The starting design was an antibody Fv directed at the replication region DNA-binding N-terminal sequence from Ferrimonas, which may be one domain of a larger protein.

Target: MNQDILLALAKLHHQGHEVTLARLKGAATGRHPMPALIQAIKAYQADPQAVLAQLPLPETPPSPAPQQEDRLAQLERQVALLSARLEALEAKLR

Starting design: VH: EVQLVESGGGLVQPGGSLRLSCAASGFTVSNHPIHWVRQAPGKGLEWVAYINVRFEGISYADSVKGRFTISADTSKNTAYLQMNSLRAEDTAVYYCARFDYANGKYNFYWGQGTLVTVSS VL: DIQMTQSPSSLSASVGDRVTITCRASQSISSSLAWYQQKPGKAPKLLIYSASSLASGVPSRFSGSRSGTDFTLTISSLQPEDFATYYCQQYFKRPYTFGQGTKVEIK

Backbone model:
Amino acid sequence: MNQDILLALAKLHHQGHEVTLARLKGAATGRHPMPALIQAIKAYQADPQAVLAQLPLPETPPSPAPQQEDRLAQLERQVALLSARLEALEAKLR
Amino acid sequence: EVQLVESGGGLVQPGGSLRLSCAASGFTVSNHPIHWVRQAPGKGLEWVAYINVRFEGISYADSVKGRFTISADTSKNTAYLQMNSLRAEDTAVYYCARFDYANGKYNFYWGQGTLVTVSS
Amino acid sequence: DIQMTQSPSSLSASVGDRVTITCRASQSISSSLAWYQQKPGKAPKLLIYSASSLASGVPSRFSGSRSGTDFTLTISSLQPEDFATYYCQQYFKRPYTFGQGTKVEIK
Repeated sequence: MNQDILLALAKLHHQGHEVTLARLKGAATGRHPMPALIQAIKAYQADPQAVLAQLPLPETPPSPAPQQEDRLAQLERQVALLSARLEALEAKLR
Repeated sequence: EVQLVESGGGLVQPGGSLRLSCAASGFTVSNHPIHWVRQAPGKGLEWVAYINVRFEGISYADSVKGRFTISADTSKNTAYLQMNSLRAEDTAVYYCARFDYANGKYNFYWGQGTLVTVSS
Repeated sequence: DIQMTQSPSSLSASVGDRVTITCRASQSISSSLAWYQQKPGKAPKLLIYSASSLASGVPSRFSGSRSGTDFTLTISSLQPEDFATYYCQQYFKRPYTFGQGTKVEIK
């Protein structure tokens, strides 16, 4: 499936809009043949999750050297988890 | 490793408000939808709300529409559930969850839950 | 909204028994169905996704199948650690609804 059509389907899906030809045509960047839009709608209606699973994840920002980035990411996650845990403990003490 | 940690649960009177937090690690809330699912004591699971930051999507179960608001702060990698006009039937353990397709399969990650009790 | 009708609501079985739990969707959900196991005080654990695909780390005695809108979780030889409540969930269309659960007791 064309990537612009796929991104438009994902946007409509996650925003909770019914997927119609008019909405898909308006949400997709560029011009697309009507048969391609109709086939995309049919595929989506048959199995939305299979269609949406074709989306690539967006790339993360480039990181420093892998060894250094792994350590930094671990520490940042630890800080976030400890902060949330502290808030949870404080809430329980009320 | 993917982890989700809920916080903010507690005891509140009917008509009161509470804000739940879901701190995420091992992924970014910018790229993956976050769901809230609740379970009343001794009862089954109920999907509550959903946010997809990437595609600017939000939806709610009918039982909470107009009373609950889901949001996210991407700088803190955290999703929130603002619960207003609370009722006794909102008493539940609230889980945050991430559902994604990765490595040829769907993965369903759950937090450990936070208890909300709505009682006089 | 898509209703998931799960049966039975509870069952008792012996270690070694074959256990079957069913869910029926109120409309087509393709294969967008998950099965969860939940033990008391714990979050749900994914067993099966896409109706029949075994989740990572789940024992092969668990299997799932689909026939139209009818979905089945099978435990081929029940083990003591399989005492839990089991839920189906459709993720075809929001709201992602759950079956009411099946409590499995081992005797």

Numbering runs sequentially along each chain, not by an antibody scheme. Binder residues are marked heavy or light, and unmarked residues are the target's. All structures and outcomes here were computed, not measured.

Heavy CDR-H2 lay against the helix running through Leu7, Ala10, Lys11 and His14, while CDR-H1 met the loop at Leu57 and Pro58. CDR-H3 and the light chain shared the stretch from Asp47 to Ala53, and light Arg94 reached the backbone of His13 and His14.

Round 1 changed heavy Tyr50 to Leu, heavy Tyr101 to Val and light Phe92 to Gly, which presumably made the binder far inferior to the starting design. Heavy Leu50 could not repeat the tyrosine's hydrogen bond to His14, and light Gly92 had no ring to lay on Pro48. Heavy Val101 kept Ala53 and added Gln49 in a shifted pose, but the lost aromatic contacts probably mattered more.

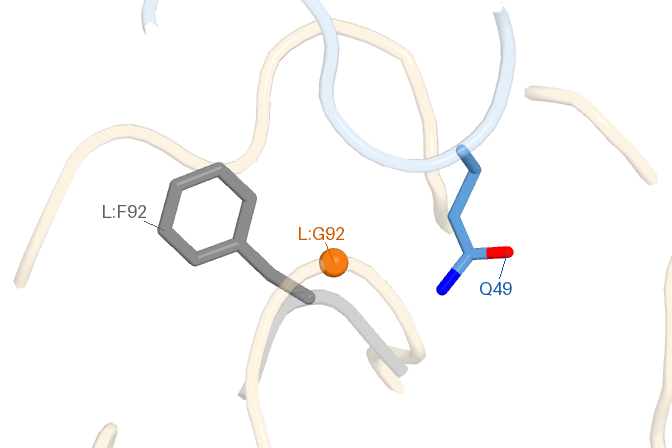
Light Phe92 to Gly near Gln49, with the old side chain gray, the new one orange and target residues blue. In every panel, a dashed line is a polar contact in that particular model; the text follows the consensus of the predictions, so the two can differ.

Round 2 changed heavy Phe55 to Pro, and the variant was predicted to bind far less tightly than the starting design, still the current lead. The phenyl ring had nestled among Leu7, Ala10, Lys11, His14 and Leu55, with its backbone hydrogen-bonded to Gln15. The variant could not be placed reliably. Proline offers less surface and constrains the backbone, and either could explain this.

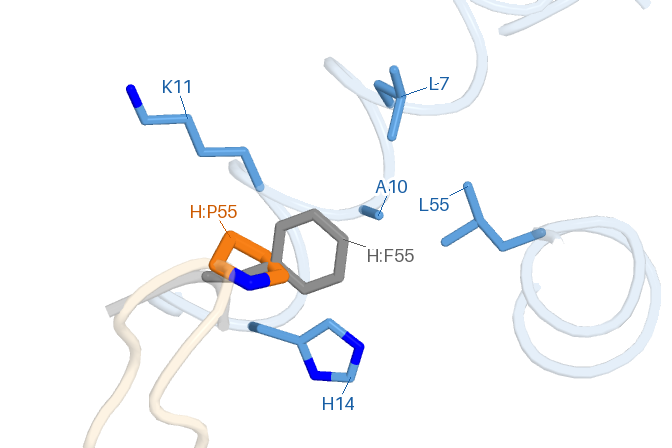
Heavy Phe55 to Pro, overlaid on the earlier pose beside Leu7, Ala10, Lys11, His14 and Leu55.

In round 3, heavy Tyr101 to Thr favored predicted binding. The tyrosine had simply rested on Ala53, whereas threonine hydrogen-bonded to Gln49 and paired its backbone with that of Ala53. The pose shifted, and heavy Asn103 and heavy Gly104 also formed backbone bonds with Ala53. The small polar residue apparently let CDR-H3 settle closer. This variant became the current lead.

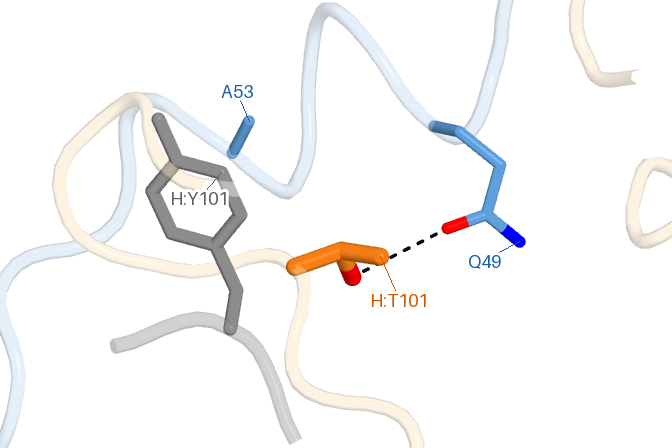
Heavy Tyr101 to Thr with Gln49 and Ala53.

Round 4 paired heavy Arg54 to Trp with light Phe92 to Gly, and the modelled grip loosened. Tryptophan lay against Leu57 and Pro58, where arginine had met Leu55 and Pro58. Light Gly92 again gave up the packing on Pro48. Although light Lys93 gained a salt bridge with Glu18, the shifted pose lost hydrogen bonds to His13, His14 and Ala53.

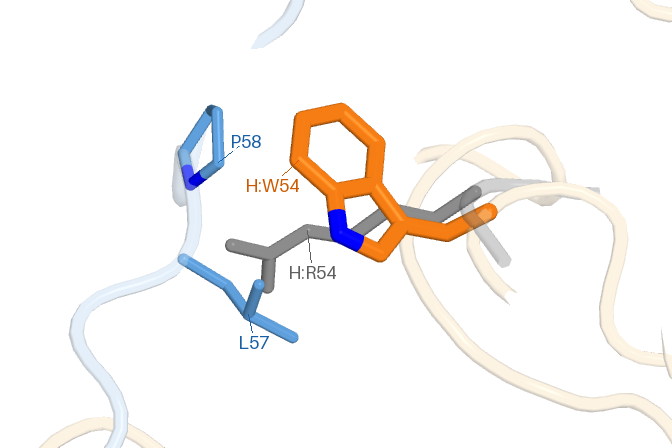
Heavy Arg54 to Trp with Leu57 and Pro58.

In round 5, heavy Asn31 to Asp and heavy Arg54 to Ser presumably left the binder inferior to the current lead. Aspartate touched Pro58 just as asparagine had, but serine seemed too short to replace arginine's long chain against Leu55 and Pro58. The pose moved, and heavy Thr101 lost its backbone bond with Ala53.

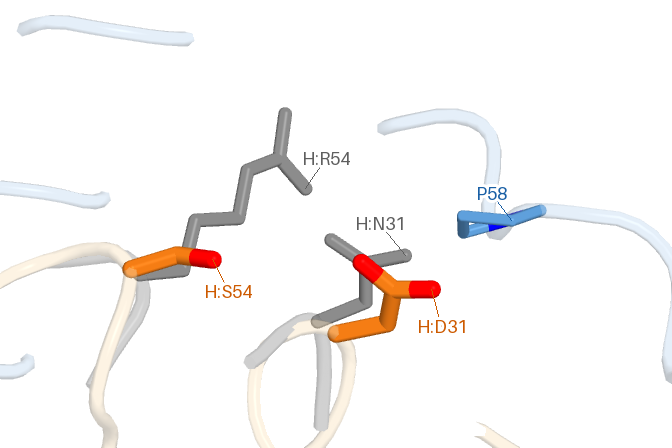
Heavy Arg54 to Ser and heavy Asn31 to Asp near Pro58.

Round 6 combined heavy Tyr50 to Asn, heavy Gly104 to Asn and light Ser30 to Asn, and the variant was expected to bind less tightly than the current lead. Heavy Asn50 fell short of His14, and light Asn30 kept a hydrogen bond to the Ala46 backbone but lost the one to Asp47. Heavy Asn104 preserved its backbone bond with Ala53, while heavy Thr101 did not. No single loss could be blamed.

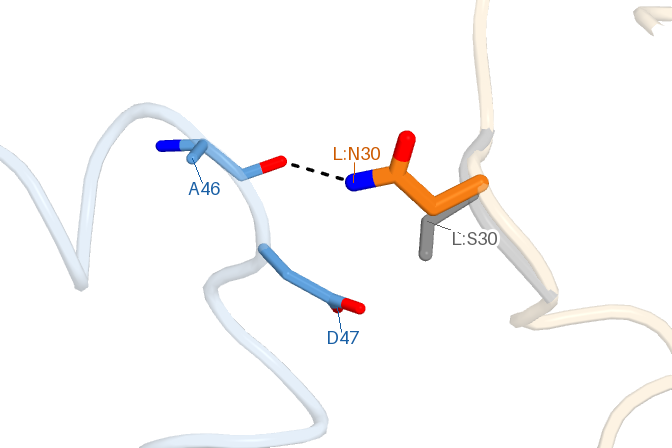
Light Ser30 to Asn with Ala46 and Asp47.

In round 7, heavy Thr101 to Phe, heavy Gly104 to Asn and light Ser30 to Tyr together disfavored predicted binding. Heavy Phe101 covered Gln49, Ala50 and Ala53 without threonine's hydrogen bonds, and heavy Asn104 came away from the target. Light Tyr30 traded bonds to Ala46 and Asp47 for packing on Gln45 and Ala46. Aromatic bulk seemed a poor substitute for these polar contacts.

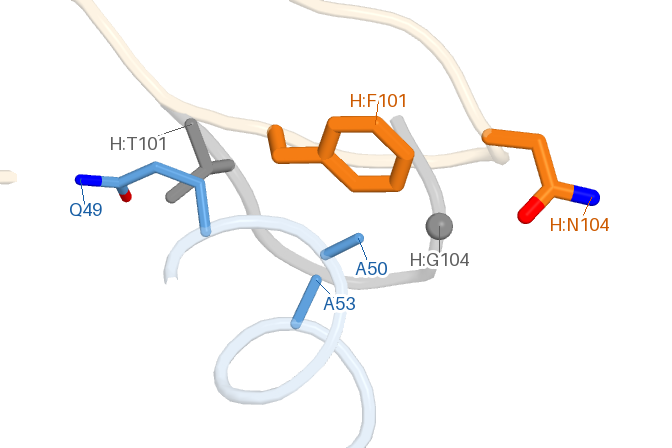
Heavy Thr101 to Phe and heavy Gly104 to Asn with Gln49, Ala50 and Ala53.

With heavy Tyr106 to Phe and light Tyr91 to Trp in round 8, the computed grip neither tightened nor loosened appreciably. Both new rings still met Gln49, and light Trp91 kept the backbone bond to it. Heavy Phe106, lacking a hydroxyl, lost the bonds to the Gln49 and Ala50 backbone. A new bond from light Ser32 to Asp47 may have partly offset this and other losses. The current lead was kept.

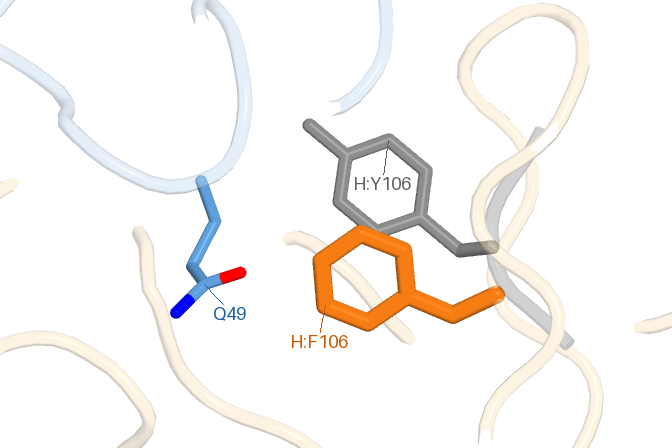
Heavy Tyr106 to Phe with Gln49.

Round 9 changed heavy Asn31 to Tyr, heavy Tyr50 to Asn and heavy Asn52 to Ser, presumably making the binder superior to the current lead. Heavy Tyr31 spread across Leu57 as well as Pro58, a nonpolar surface suited to a ring. Both side-chain hydrogen bonds to His14 disappeared, though heavy Ser52 still touched it. In the new pose, heavy His32 bonded to the Pro58 backbone, heavy Phe55 reached Leu57 and heavy Arg98 formed a salt bridge with Glu59. Engaging this loop apparently outweighed the losses, and all three mutations were carried forward.

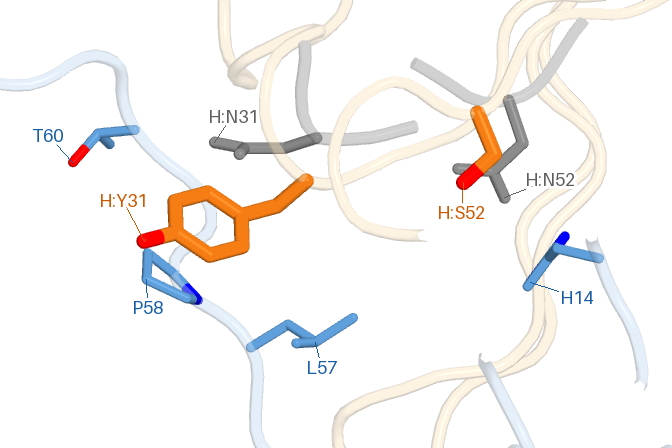
Heavy Asn31 to Tyr and heavy Asn52 to Ser with His14, Leu57, Pro58 and Thr60.

Round 10 changed light Ser32 to Leu and light Phe92 to Ser, giving a variant predicted to bind less tightly than the current lead. Leucine reached Pro48 and Gln49, where the old serine had only grazed the surface. Light Ser92, however, left Pro48, and heavy Tyr106 came off Ala53. The leucine apparently could not stand in for the ring.

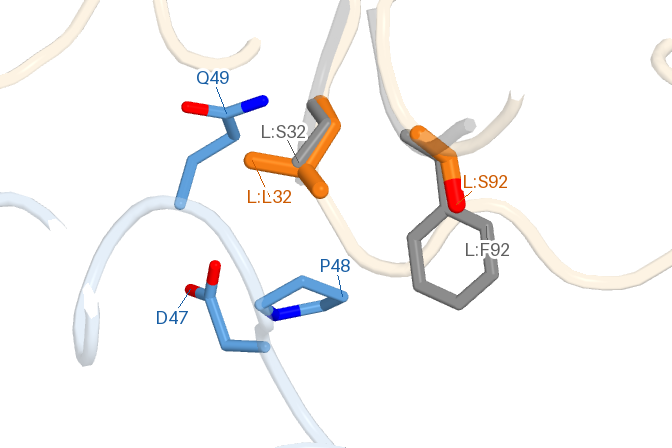
Light Ser32 to Leu and light Phe92 to Ser with Asp47, Pro48 and Gln49.

In round 11, heavy Asn103 to Ile, heavy Gly104 to Glu and light Phe92 to Val disfavored modelled binding. Heavy Asn103 had hydrogen-bonded to the backbone of Ala53, Leu55 and Leu57 and to Glu59, but isoleucine merely brushed Ala53. Heavy Glu104 lost the glycine's bond with Ala53, and light Val92 missed Pro48. The pose shifted and the Glu59 salt bridge broke.

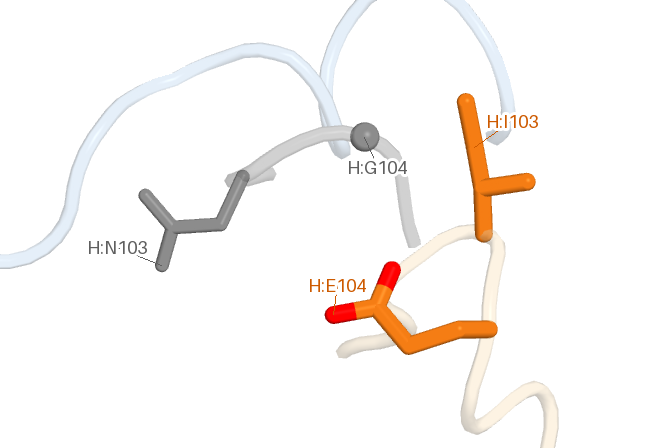
Heavy Asn103 to Ile and heavy Gly104 to Glu.

Round 12 brought heavy Asp100 to Gly and light Arg94 to Leu, and the predicted grip tightened. Leucine gave up arginine's bonds to the His13 and His14 backbone and sat against His14 and Gly16. Around it, heavy Glu56 bonded to Gln15, light Tyr96 bonded to His13 and light Lys93 paired with Glu18. Heavy position 100 made no lasting contact in either form, so any effect there was presumably indirect. Both mutations entered the current lead.

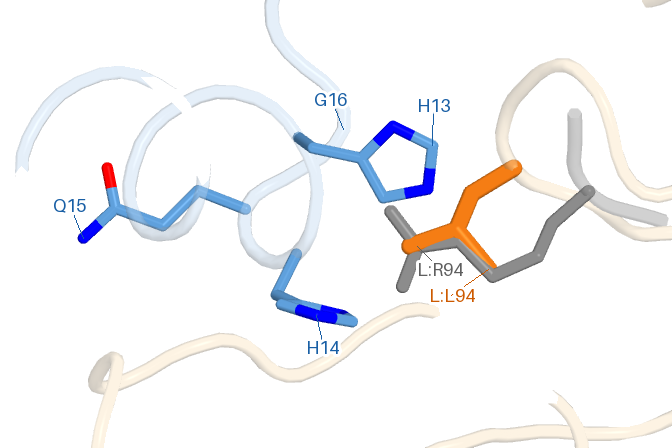
Light Arg94 to Leu with His13, His14, Gln15 and Gly16.

In round 13, heavy Phe55 to Leu, heavy Arg98 to Ser and heavy Thr101 to Glu presumably made the binder far inferior to the current lead. The smaller heavy Leu55 no longer reached Leu7 or Leu57 and lost the backbone bond to Gln15. Heavy Ser98 abandoned the Glu59 salt bridge, and heavy Glu101 made no hydrogen bonds to Gln49. With three anchors disturbed together, their shares could not be separated.

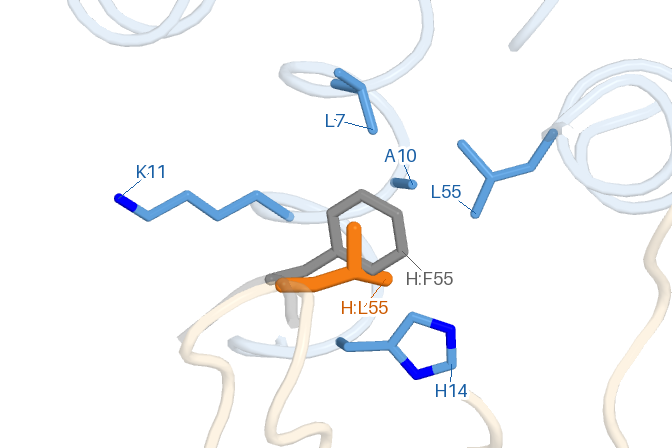
Heavy Phe55 to Leu with Leu7, Ala10, Lys11, His14 and Leu55.

Round 14 changed heavy Asn103 to Gly, and the variant was expected to bind less tightly than the current lead. The whole network from Ala53 to Glu59 vanished at this position, including backbone bonds that glycine could in principle have made. Heavy Thr28 also lost Glu59, Thr60 and Pro61 as the pose moved. The asparagine side chain therefore seemed to hold the two loops in register.

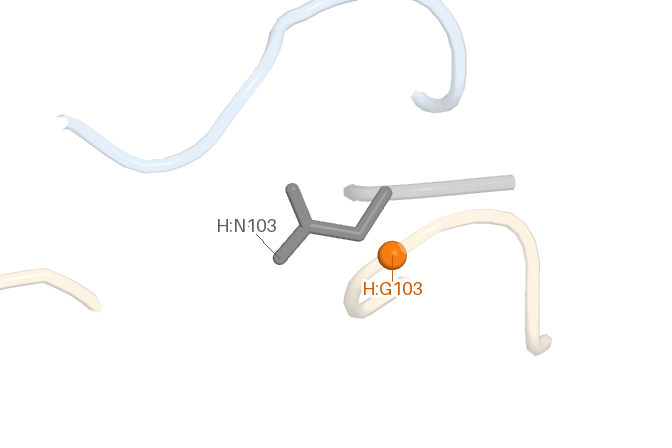
Heavy Asn103 to Gly.

In round 15, light Ser32 to Gly had an essentially neutral influence on predicted binding. Serine had only skimmed Asp47 and Gln49, so there was probably little to lose. Light Ser30 regained a bond to the Ala46 backbone, but the mutation was not kept.

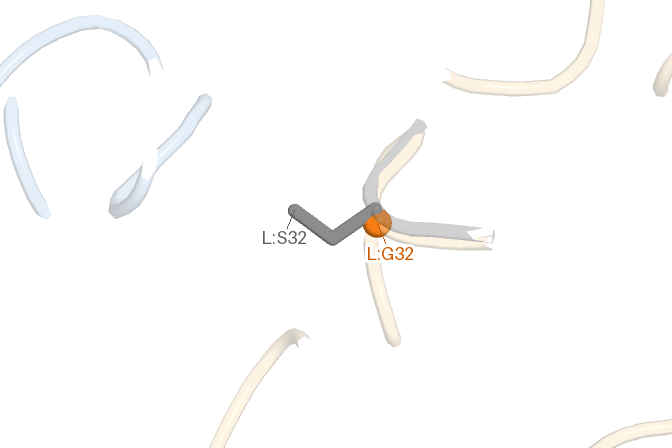
Light Ser32 to Gly.

With heavy Gly26 to Ser and heavy Ser59 to Ile in round 16, the modelled grip loosened. Heavy position 26 stayed at the fringe of Glu59 and Thr60, while isoleucine added packing on Gln15 and Gly16. The pose shifted, however, taking heavy Thr28 off Glu59 and Thr60 and heavy Phe55 off Leu57. The local gain apparently did not cover those losses.

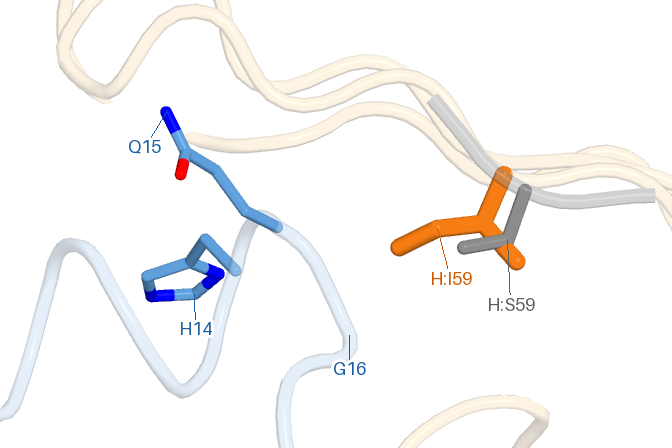
Heavy Ser59 to Ile with His14, Gln15 and Gly16.

In round 17, heavy Thr101 to Arg presumably left the binder far inferior to the current lead. Threonine had bonded to both the side chain and backbone of Gln49, whereas arginine only leaned on Ala53. Backbone bonds from heavy Asn103 to Ala53 and heavy Thr28 to Glu59 also went. A long, charged side chain seemed ill suited to this close, uncharged patch.

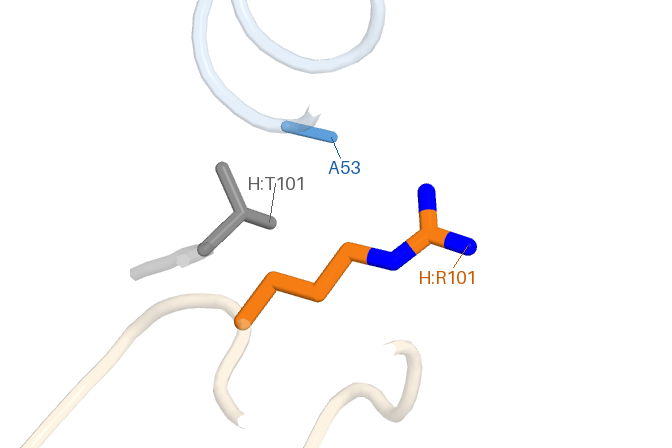
Heavy Thr101 to Arg with Ala53.

Round 18 changed heavy Tyr31 to Ile, heavy Phe55 to Tyr and heavy Gly57 to Ile, and the variant was predicted to bind far less tightly than the current lead. No dependable pose emerged, so new contacts could not explain the result. Possible causes included losing the ring over Leu57 and Pro58, putting a hydroxyl into a largely nonpolar patch, and crowding His14 and Gln15 where glycine had sat.

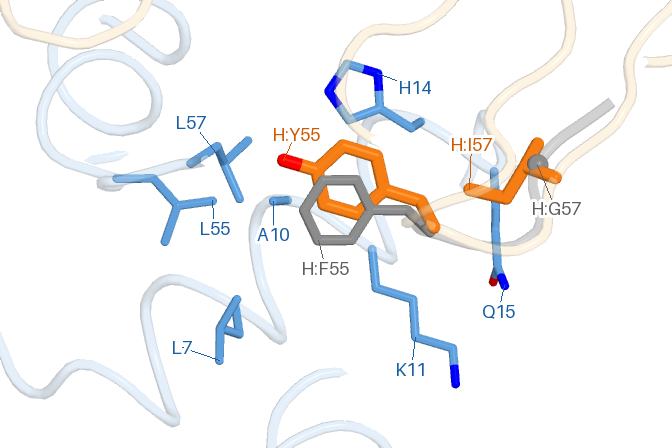
Heavy Phe55 to Tyr and heavy Gly57 to Ile, overlaid on the earlier pose beside Leu7, Ala10, Lys11, His14, Gln15, Leu55 and Leu57.

The best design overall was the round 12 variant, predicted to bind far better than the start and modelled with a confident interface. It carried heavy Asn31 to Tyr, heavy Tyr50 to Asn, heavy Asn52 to Ser, heavy Asp100 to Gly, heavy Tyr101 to Thr and light Arg94 to Leu.

Final design: VH: EVQLVESGGGLVQPGGSLRLSCAASGFTVSYHPIHWVRQAPGKGLEWVANISVRFEGISYADSVKGRFTISADTSKNTAYLQMNSLRAEDTAVYYCARFGTANGKYNFYWGQGTLVTVSS VL: DIQMTQSPSSLSASVGDRVTITCRASQSISSSLAWYQQKPGKAPKLLIYSASSLASGVPSRFSGSRSGTDFTLTISSLQPEDFATYYCQQYFKLPYTFGQGTKVEIK

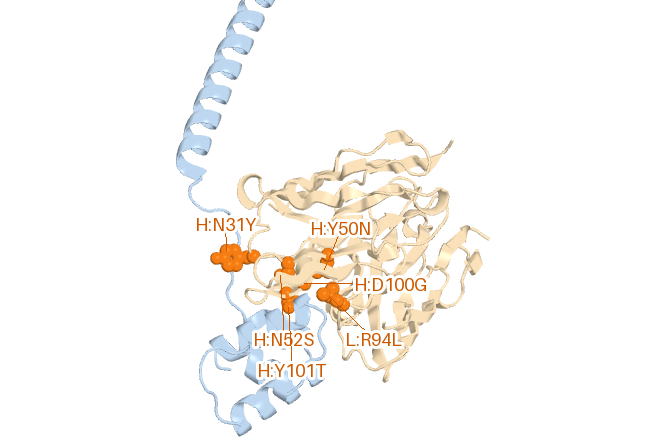
The whole final complex, with the target pale blue, the binder pale orange and side chains that differ from the start as orange spheres.

For this target, the predictions favored phenylalanine at heavy 55, between the Leu7 to His14 helix and Leu55 and Leu57. They also favored compact polar residues in CDR-H3: heavy Thr101 bonding to Gln49, and heavy Asn103 following the backbone from Ala53 toward Glu59. Single mutations supported all three.

Evidence from combined mutations pointed to rings at heavy 31 over Leu57 and Pro58 and at light 92 over Pro48, leucine at light 94 against His14 and Gly16, and glycine at heavy 104. Salt bridges to Lys11, Glu18 and Glu59 completed the best model, while hydrogen bonds to His14 appeared expendable. The predictions argued against proline at heavy 55, bulky or charged residues at heavy 101, stripping the side chain from heavy 103, and adding peripheral packing at the expense of contacts along the Leu57 to Pro61 loop.